Tuning a minibinder against ribosomal protein uL16

The starting design is a 78-residue minibinder that lays its strands and loops against large ribosomal subunit protein uL16 from Ehrlichia ruminantium. Every structure and binding outcome here is a prediction, with no experimental measurement behind it.

Target sequence: MFIPKKTKYKKDFKGRISGNAKGGYTLAFGTYGLKSLEPGRLTSKQVESARRSISRTLKRVGKVWIRVFCHTPVSKKPMDVRMGKGKGSIEMWVCKVKPGKILFEISGVSLNLAKEALQKSQAKLPVKCKFISDEL

Starting binder: EDDFEIEEVPIDDDYEEEAYIAQAIDKDNYQIYILFGDNIANIFYYDGDKAEMLRLEGVSLEEAIEKFKEFIREKLSQ

Folding the sequences together gives this model.
């Protein structure tokens, strides 16, 4: 499904209305997740490193969602330094996270495997994290 | 030819200016995602080594999504 089936309901996930001001801190896709316990800045490299750690632990079984998208440019990377990559220049982007923000979600695997995967991945991130499950 | 899913992502505080955020879900688990708002699309790719961004200005959401699909197909056909 490439067209979001829930788009009609005022962004029906949480909506951008006040009731969803705390968006991104509850599971939206998977059964298990990794939640940040600290404020911080993640780089695209850190996010990818963590994602690869999850994928390796899961042996590519199940589904993995990323909940943080690095789009804030790093001020230390001026436009004058390039390594000759394609048309899109190499950029270093960051995303800011607040305590409670879910970083990754997983489904299609056992609780024990998901916990192992997500706990290992936090070693790649500059913030302390907590494993969470759809059950309290 | 290429099989992938596009998952729309709920908007949170850091993305309030965006009208649409989505990520590609595939078997290779690459970071491929789009941020769209105000008729501007930024499409990102990162595989741990190679980083690419495609920026489109003056596009509708429909146009942005079609370009996003085209971009995904290109990356997955490599």

The binder's Val9, Tyr15, Ile21, Gln23 and Tyr33 gather around target Phe69, while its Leu35 and Phe44 meet target His71. Binder Glu5 and Glu7 form salt bridges with target Lys63, and binder Gln31 and Tyr46 lie against a target helix.

What does Y33M do in the binder's third strand?

Prediction: The design ranks far lower, and the start remains the current lead. Binder Tyr33 rests against target Phe69 and hydrogen-bonds to the backbone of target Cys70. With methionine no reliable pose emerges, plausibly because both ring and hydroxyl are gone.

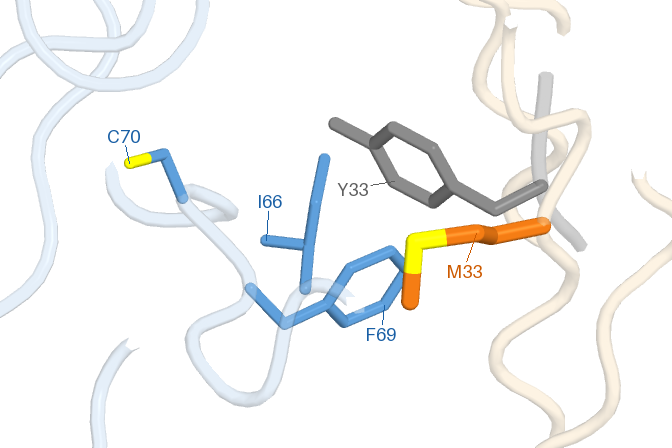
Y33M, with the old side chain gray, the new one orange, and target Ile66, Phe69 and Cys70 blue. These views use one predicted model apiece and draw its polar contacts as dashes; the text counts only contacts that most of the models share.

How does E7V+N29A fare, in the first strand and a loop?

Prediction: Predicted binding is greatly improved, making this the current lead. Binder position 7 trades its salt bridge with target Lys63 for nonpolar contact with target Phe29, a natural partner for valine. Binder Ala29 keeps the backbone hydrogen bond to target Arg51, and a shifted pose brings binder Ile25 against target Trp65. This round alone cannot divide the credit.

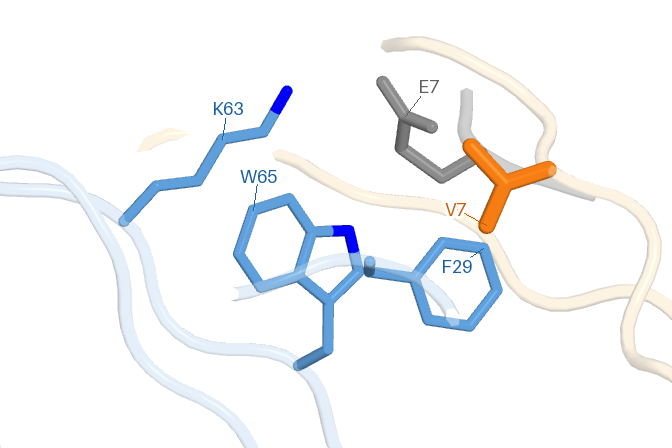
E7V beside target Phe29, Lys63 and Trp65.

What follows when D47Y+D49Q replaces two loop aspartates?

Prediction: The calculation disfavors the pair, so it is dropped. Binder Tyr47 leans on target Arg51, replacing a backbone hydrogen bond to target Arg52, while position 49 has no steady contact either way. The pose shifts and binder Ala29 loses its bond to target Arg51, so the new packing may not repay the losses.

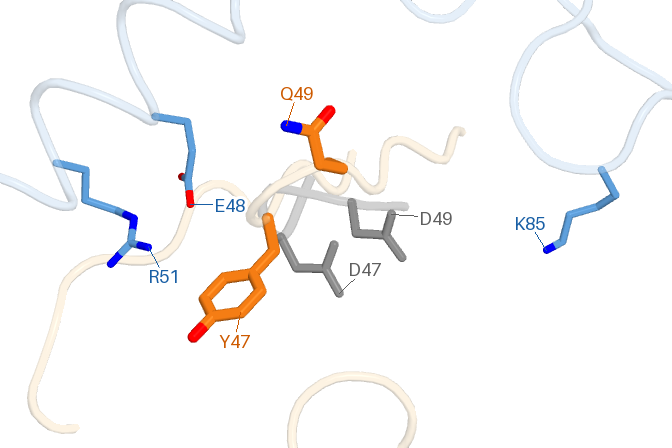
D47Y+D49Q with target Glu48, Arg51 and Lys85.

How does the loop substitution E16W compare?

Prediction: By the model, this variant is far less likely to bind, and it is discarded. Binder Glu16 hydrogen-bonds through its backbone to target Arg16, and the tryptophan variant cannot be placed with confidence. A backbone bond does not explain this, though added bulk or lost charge might.

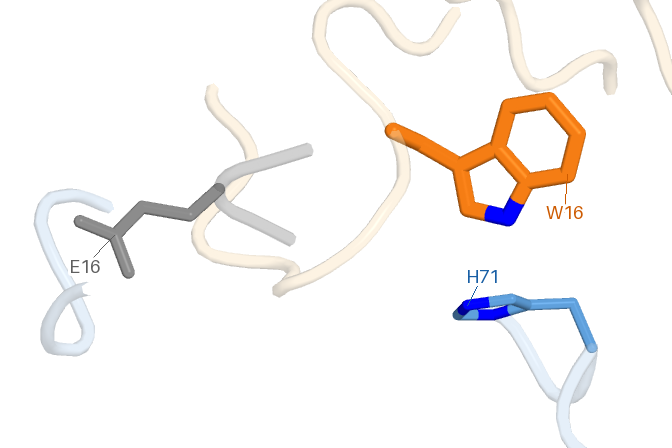
E16W near target His71, with the old binder laid onto the new pose.

What about Q31S+M53L, in the third and fifth strands?

Prediction: It ranks lower and is set aside. Binder Gln31 bonds to the target's Ser44 backbone and touches its Val47 and Ile66, whereas the shorter serine bonds to its Glu48 and Arg51. Binder Leu53 keeps contact with target Trp93 but loses target Met79. Reduced reach at either position could be responsible.

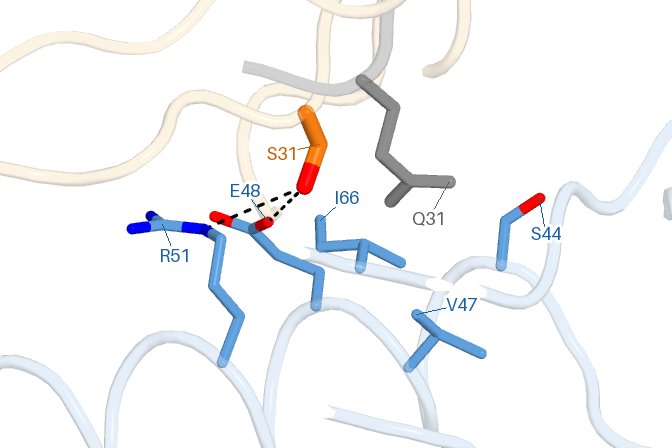
Q31S among target Ser44, Val47, Glu48, Arg51 and Ile66.

What happens when Y30P puts proline in a loop?

Prediction: Predicted binding is essentially unchanged, and the current lead stays. Binder Tyr30 has no steady contact, and proline only grazes target Glu48 and Arg51. New contacts from binder Glu8 to target Ile17 and Ser18 bring no evident benefit.

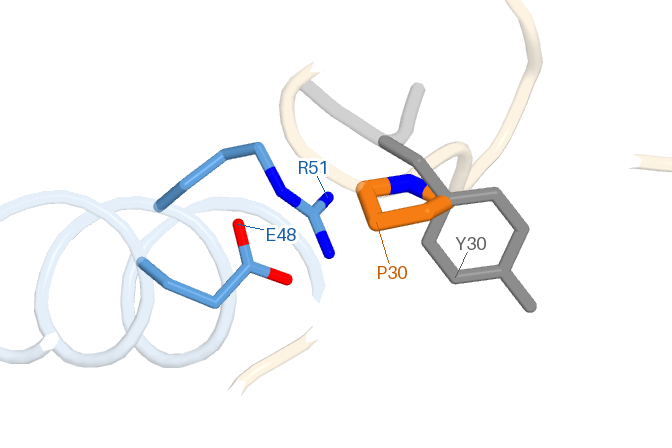
Y30P beside target Glu48 and Arg51.

Where does Y33W+R55T, in the third and fifth strands, rank?

Prediction: It ranks far lower and is not kept. No trustworthy pose is found. Binder Arg55 has no lasting contact to lose, so suspicion falls on position 33, where tryptophan is bulkier than tyrosine and offers no hydroxyl to the target's Cys70 backbone. The two effects are not separated, however.

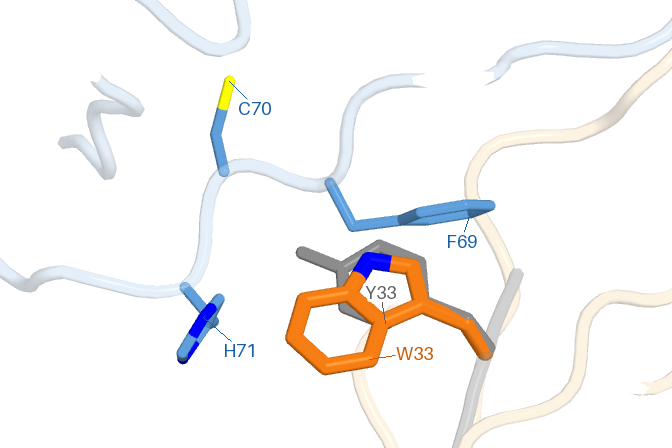
Y33W with target Phe69, Cys70 and His71, the old binder laid onto the new pose.

How does I25L fare in the second strand?

Prediction: Predicted binding is reduced, so isoleucine stays. Binder Ile25 sits against target Trp65, but leucine merely brushes target Lys63. The pose shifts, and binder Tyr15 and Gln23 lose their hydrogen bonds to the target backbone. In this background, side-chain branching may affect how the sheet seats.

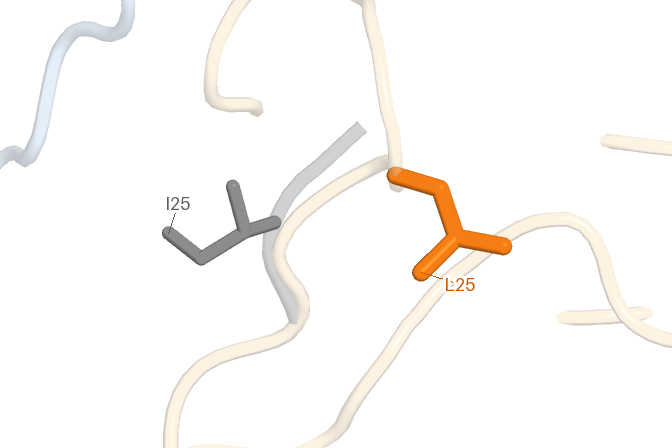
I25L, with the old binder laid onto the new pose and no target residue close enough to draw.

What does the loop substitution E18F do?

Prediction: It is slightly favored by the calculation and joins the current lead. Binder Glu18 makes no consistent contact, whereas phenylalanine rests against target His71, and binder Val9 gains contact with target Phe29. Pairing two aromatic rings may account for the small gain.

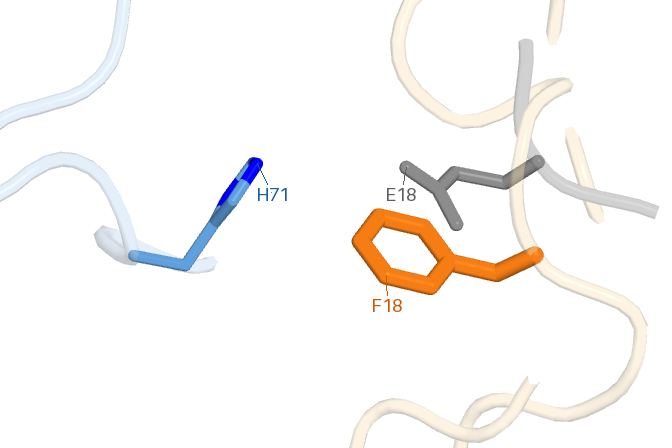
E18F beside target His71.

How does I25L+A29G compare?

Prediction: It ranks about level, and the current lead stands. This time binder Leu25 keeps the contact with target Trp65, while Gly29 preserves the binder's backbone bond to target Arg51 in a shifted pose. Leucine's effect seems to depend on context, perhaps on glycine's flexibility or the presence of binder Phe18.

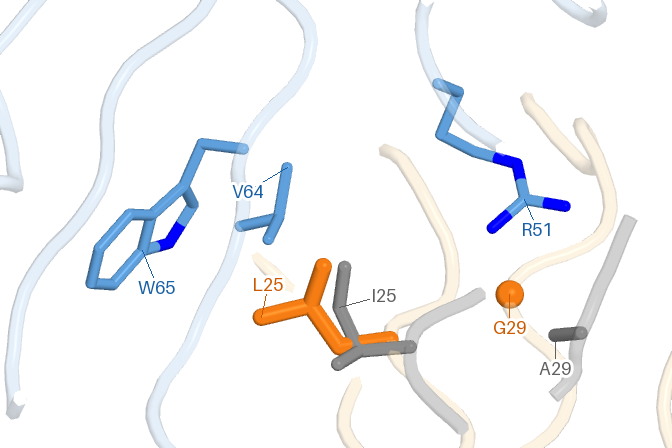
I25L+A29G with target Arg51, Val64 and Trp65.

What follows from I21A+Y33I, in the second and third strands?

Prediction: The calculation strongly disfavors the pair, which is dropped. Binder Ala21 scarcely reaches target Phe69, against which Ile21 lay. Binder Ile33 still meets that ring but loses tyrosine's bond to target Cys70, and the pose shifts. Thinner packing, the missing bond or both may be responsible.

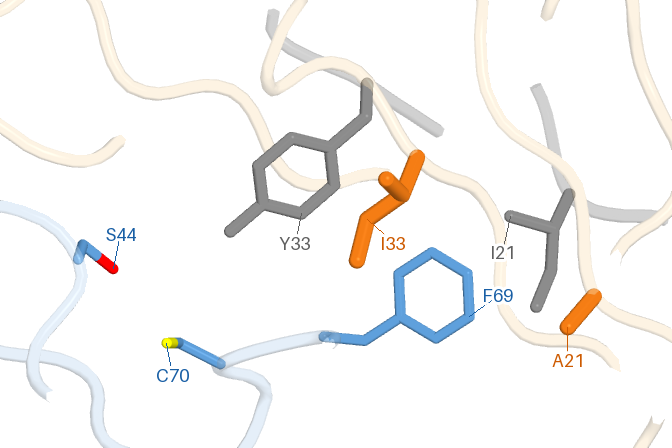
I21A+Y33I with target Ser44, Phe69 and Cys70.

What about the two loop substitutions D14Y+G48E?

Prediction: The variant ranks lower and is left behind. Binder position 14 exchanges its salt bridge with target Lys98 for a bond to that residue's backbone and packing along target Lys96, Val97, Lys98 and Lys101. Binder Glu48 forms a salt bridge with target Arg52, which glycine only skimmed. But the pose shifts and binder Gln31 loses its bond to target Ser44, so the gains may cost the established fit.

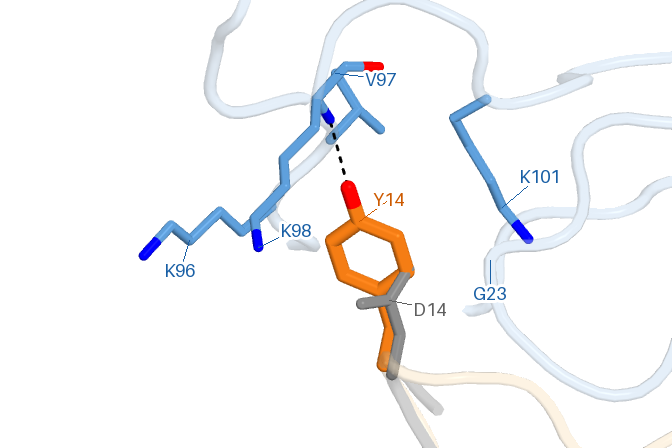
D14Y among target Gly23, Lys96, Val97, Lys98 and Lys101.

What does Y30P do now that the binder carries Phe18?

Prediction: Predicted binding is improved, and proline enters the current lead. Binder Tyr30 lightly brushes target Glu48, Arg51 and Arg52, and proline just the first two. Nearby, binder Asp28 gains a salt bridge with target Arg51, and the backbone of binder Gln31 bonds to target Glu48. Proline may shape the loop for these contacts, though its earlier neutral result suggests that the benefit depends on background.

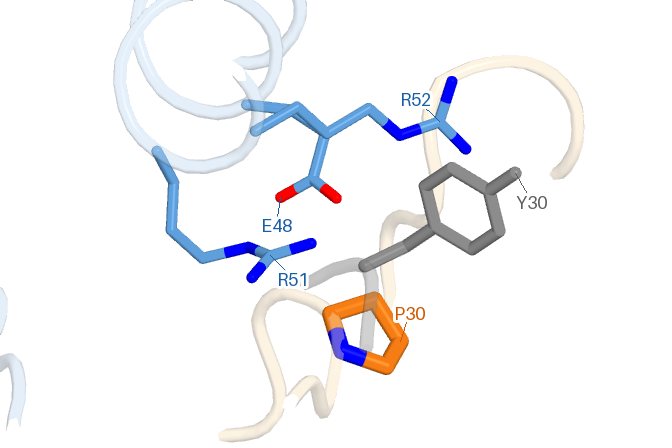
Y30P beside target Glu48, Arg51 and Arg52.

How does the loop substitution E17H fare?

Prediction: The calculation has no clear preference, so glutamate stays. Binder Glu17 only grazes target His71, and histidine finds no steady partner, suggesting that this side chain contributes little.

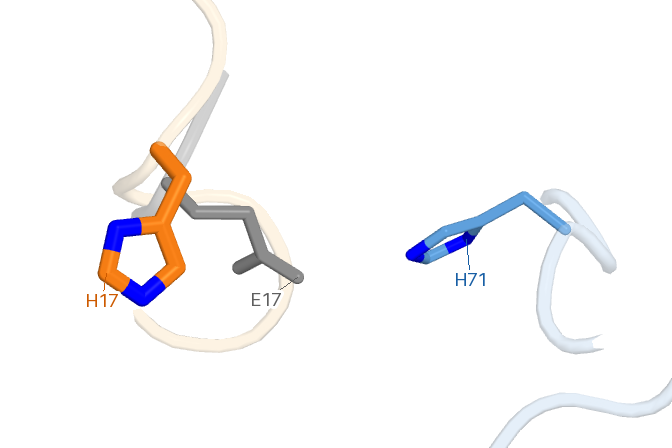
E17H near target His71.

What happens when V7E returns glutamate to the first strand?

Prediction: The design is far less likely to bind, by the model, and valine is retained. Binder Val7 lies against target Phe29, while glutamate yields no dependable pose. This single substitution isolates the importance of position 7, probably because a charge suits that nonpolar patch poorly.

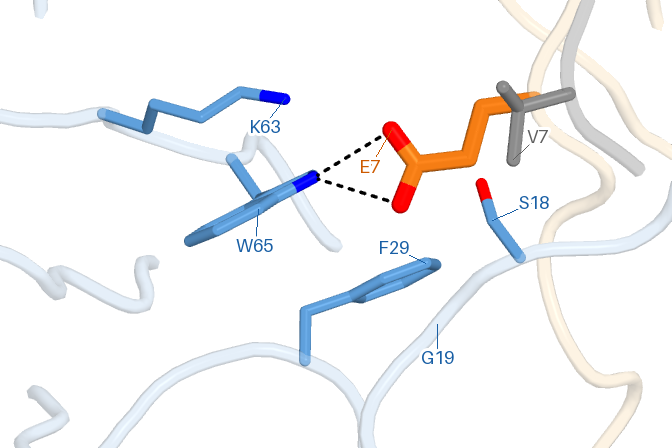
V7E with target Ser18, Gly19, Phe29, Lys63 and Trp65, the old binder laid onto the new pose.

What does Q23L do in the second strand?

Prediction: Predicted binding is sharply reduced, and glutamine stays. Binder Gln23 hydrogen-bonds to the backbone of target Ile66 and nestles against that residue and target Phe69. Leucine instead meets target Phe29 in a different pose. Its side chain cannot hydrogen-bond, which may cost the binder its alignment.

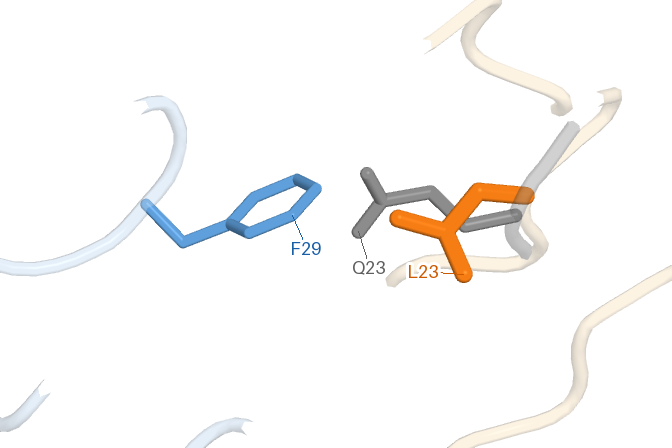
Q23L near target Phe29, with the old binder laid onto the new pose.

The best design overall carries E7V+E18F+N29A+Y30P and ranks far higher than the start, with a confidently predicted interface.

Final binder: EDDFEIVEVPIDDDYEEFAYIAQAIDKDAPQIYILFGDNIANIFYYDGDKAEMLRLEGVSLEEAIEKFKEFIREKLSQ

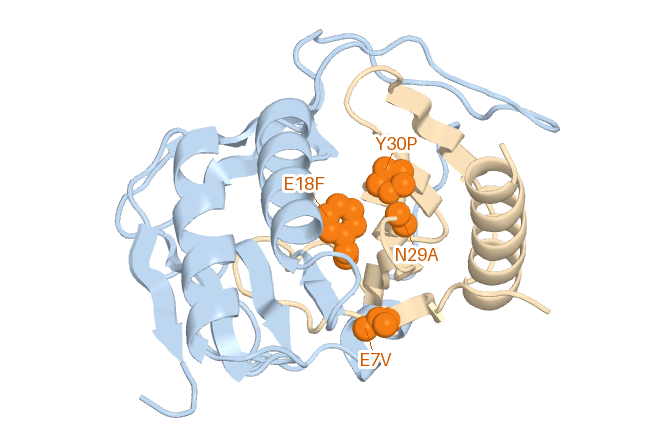
The final complex, with the target pale blue, the binder pale orange, and side chains that differ from the start as orange spheres.

Against this target, the predictions favor nonpolar packing on its aromatic residues: binder Val7 on target Phe29, Ile21 and Tyr33 on target Phe69, Ile25 on target Trp65 and, as a small extra, Phe18 on target His71. They also favor side chains that hydrogen-bond to the target backbone, especially binder Gln23 and Tyr33, and possibly Gln31. Beside the target helix, the preferred binder loop has Ala29 and Pro30, with its Asp28 paired to target Arg51.

The predictions argue against glutamate at binder position 7, tryptophan at 16, leucine at 23 and replacing Tyr33. Larger loop residues deserve caution when their new contacts come at the expense of existing hydrogen bonds.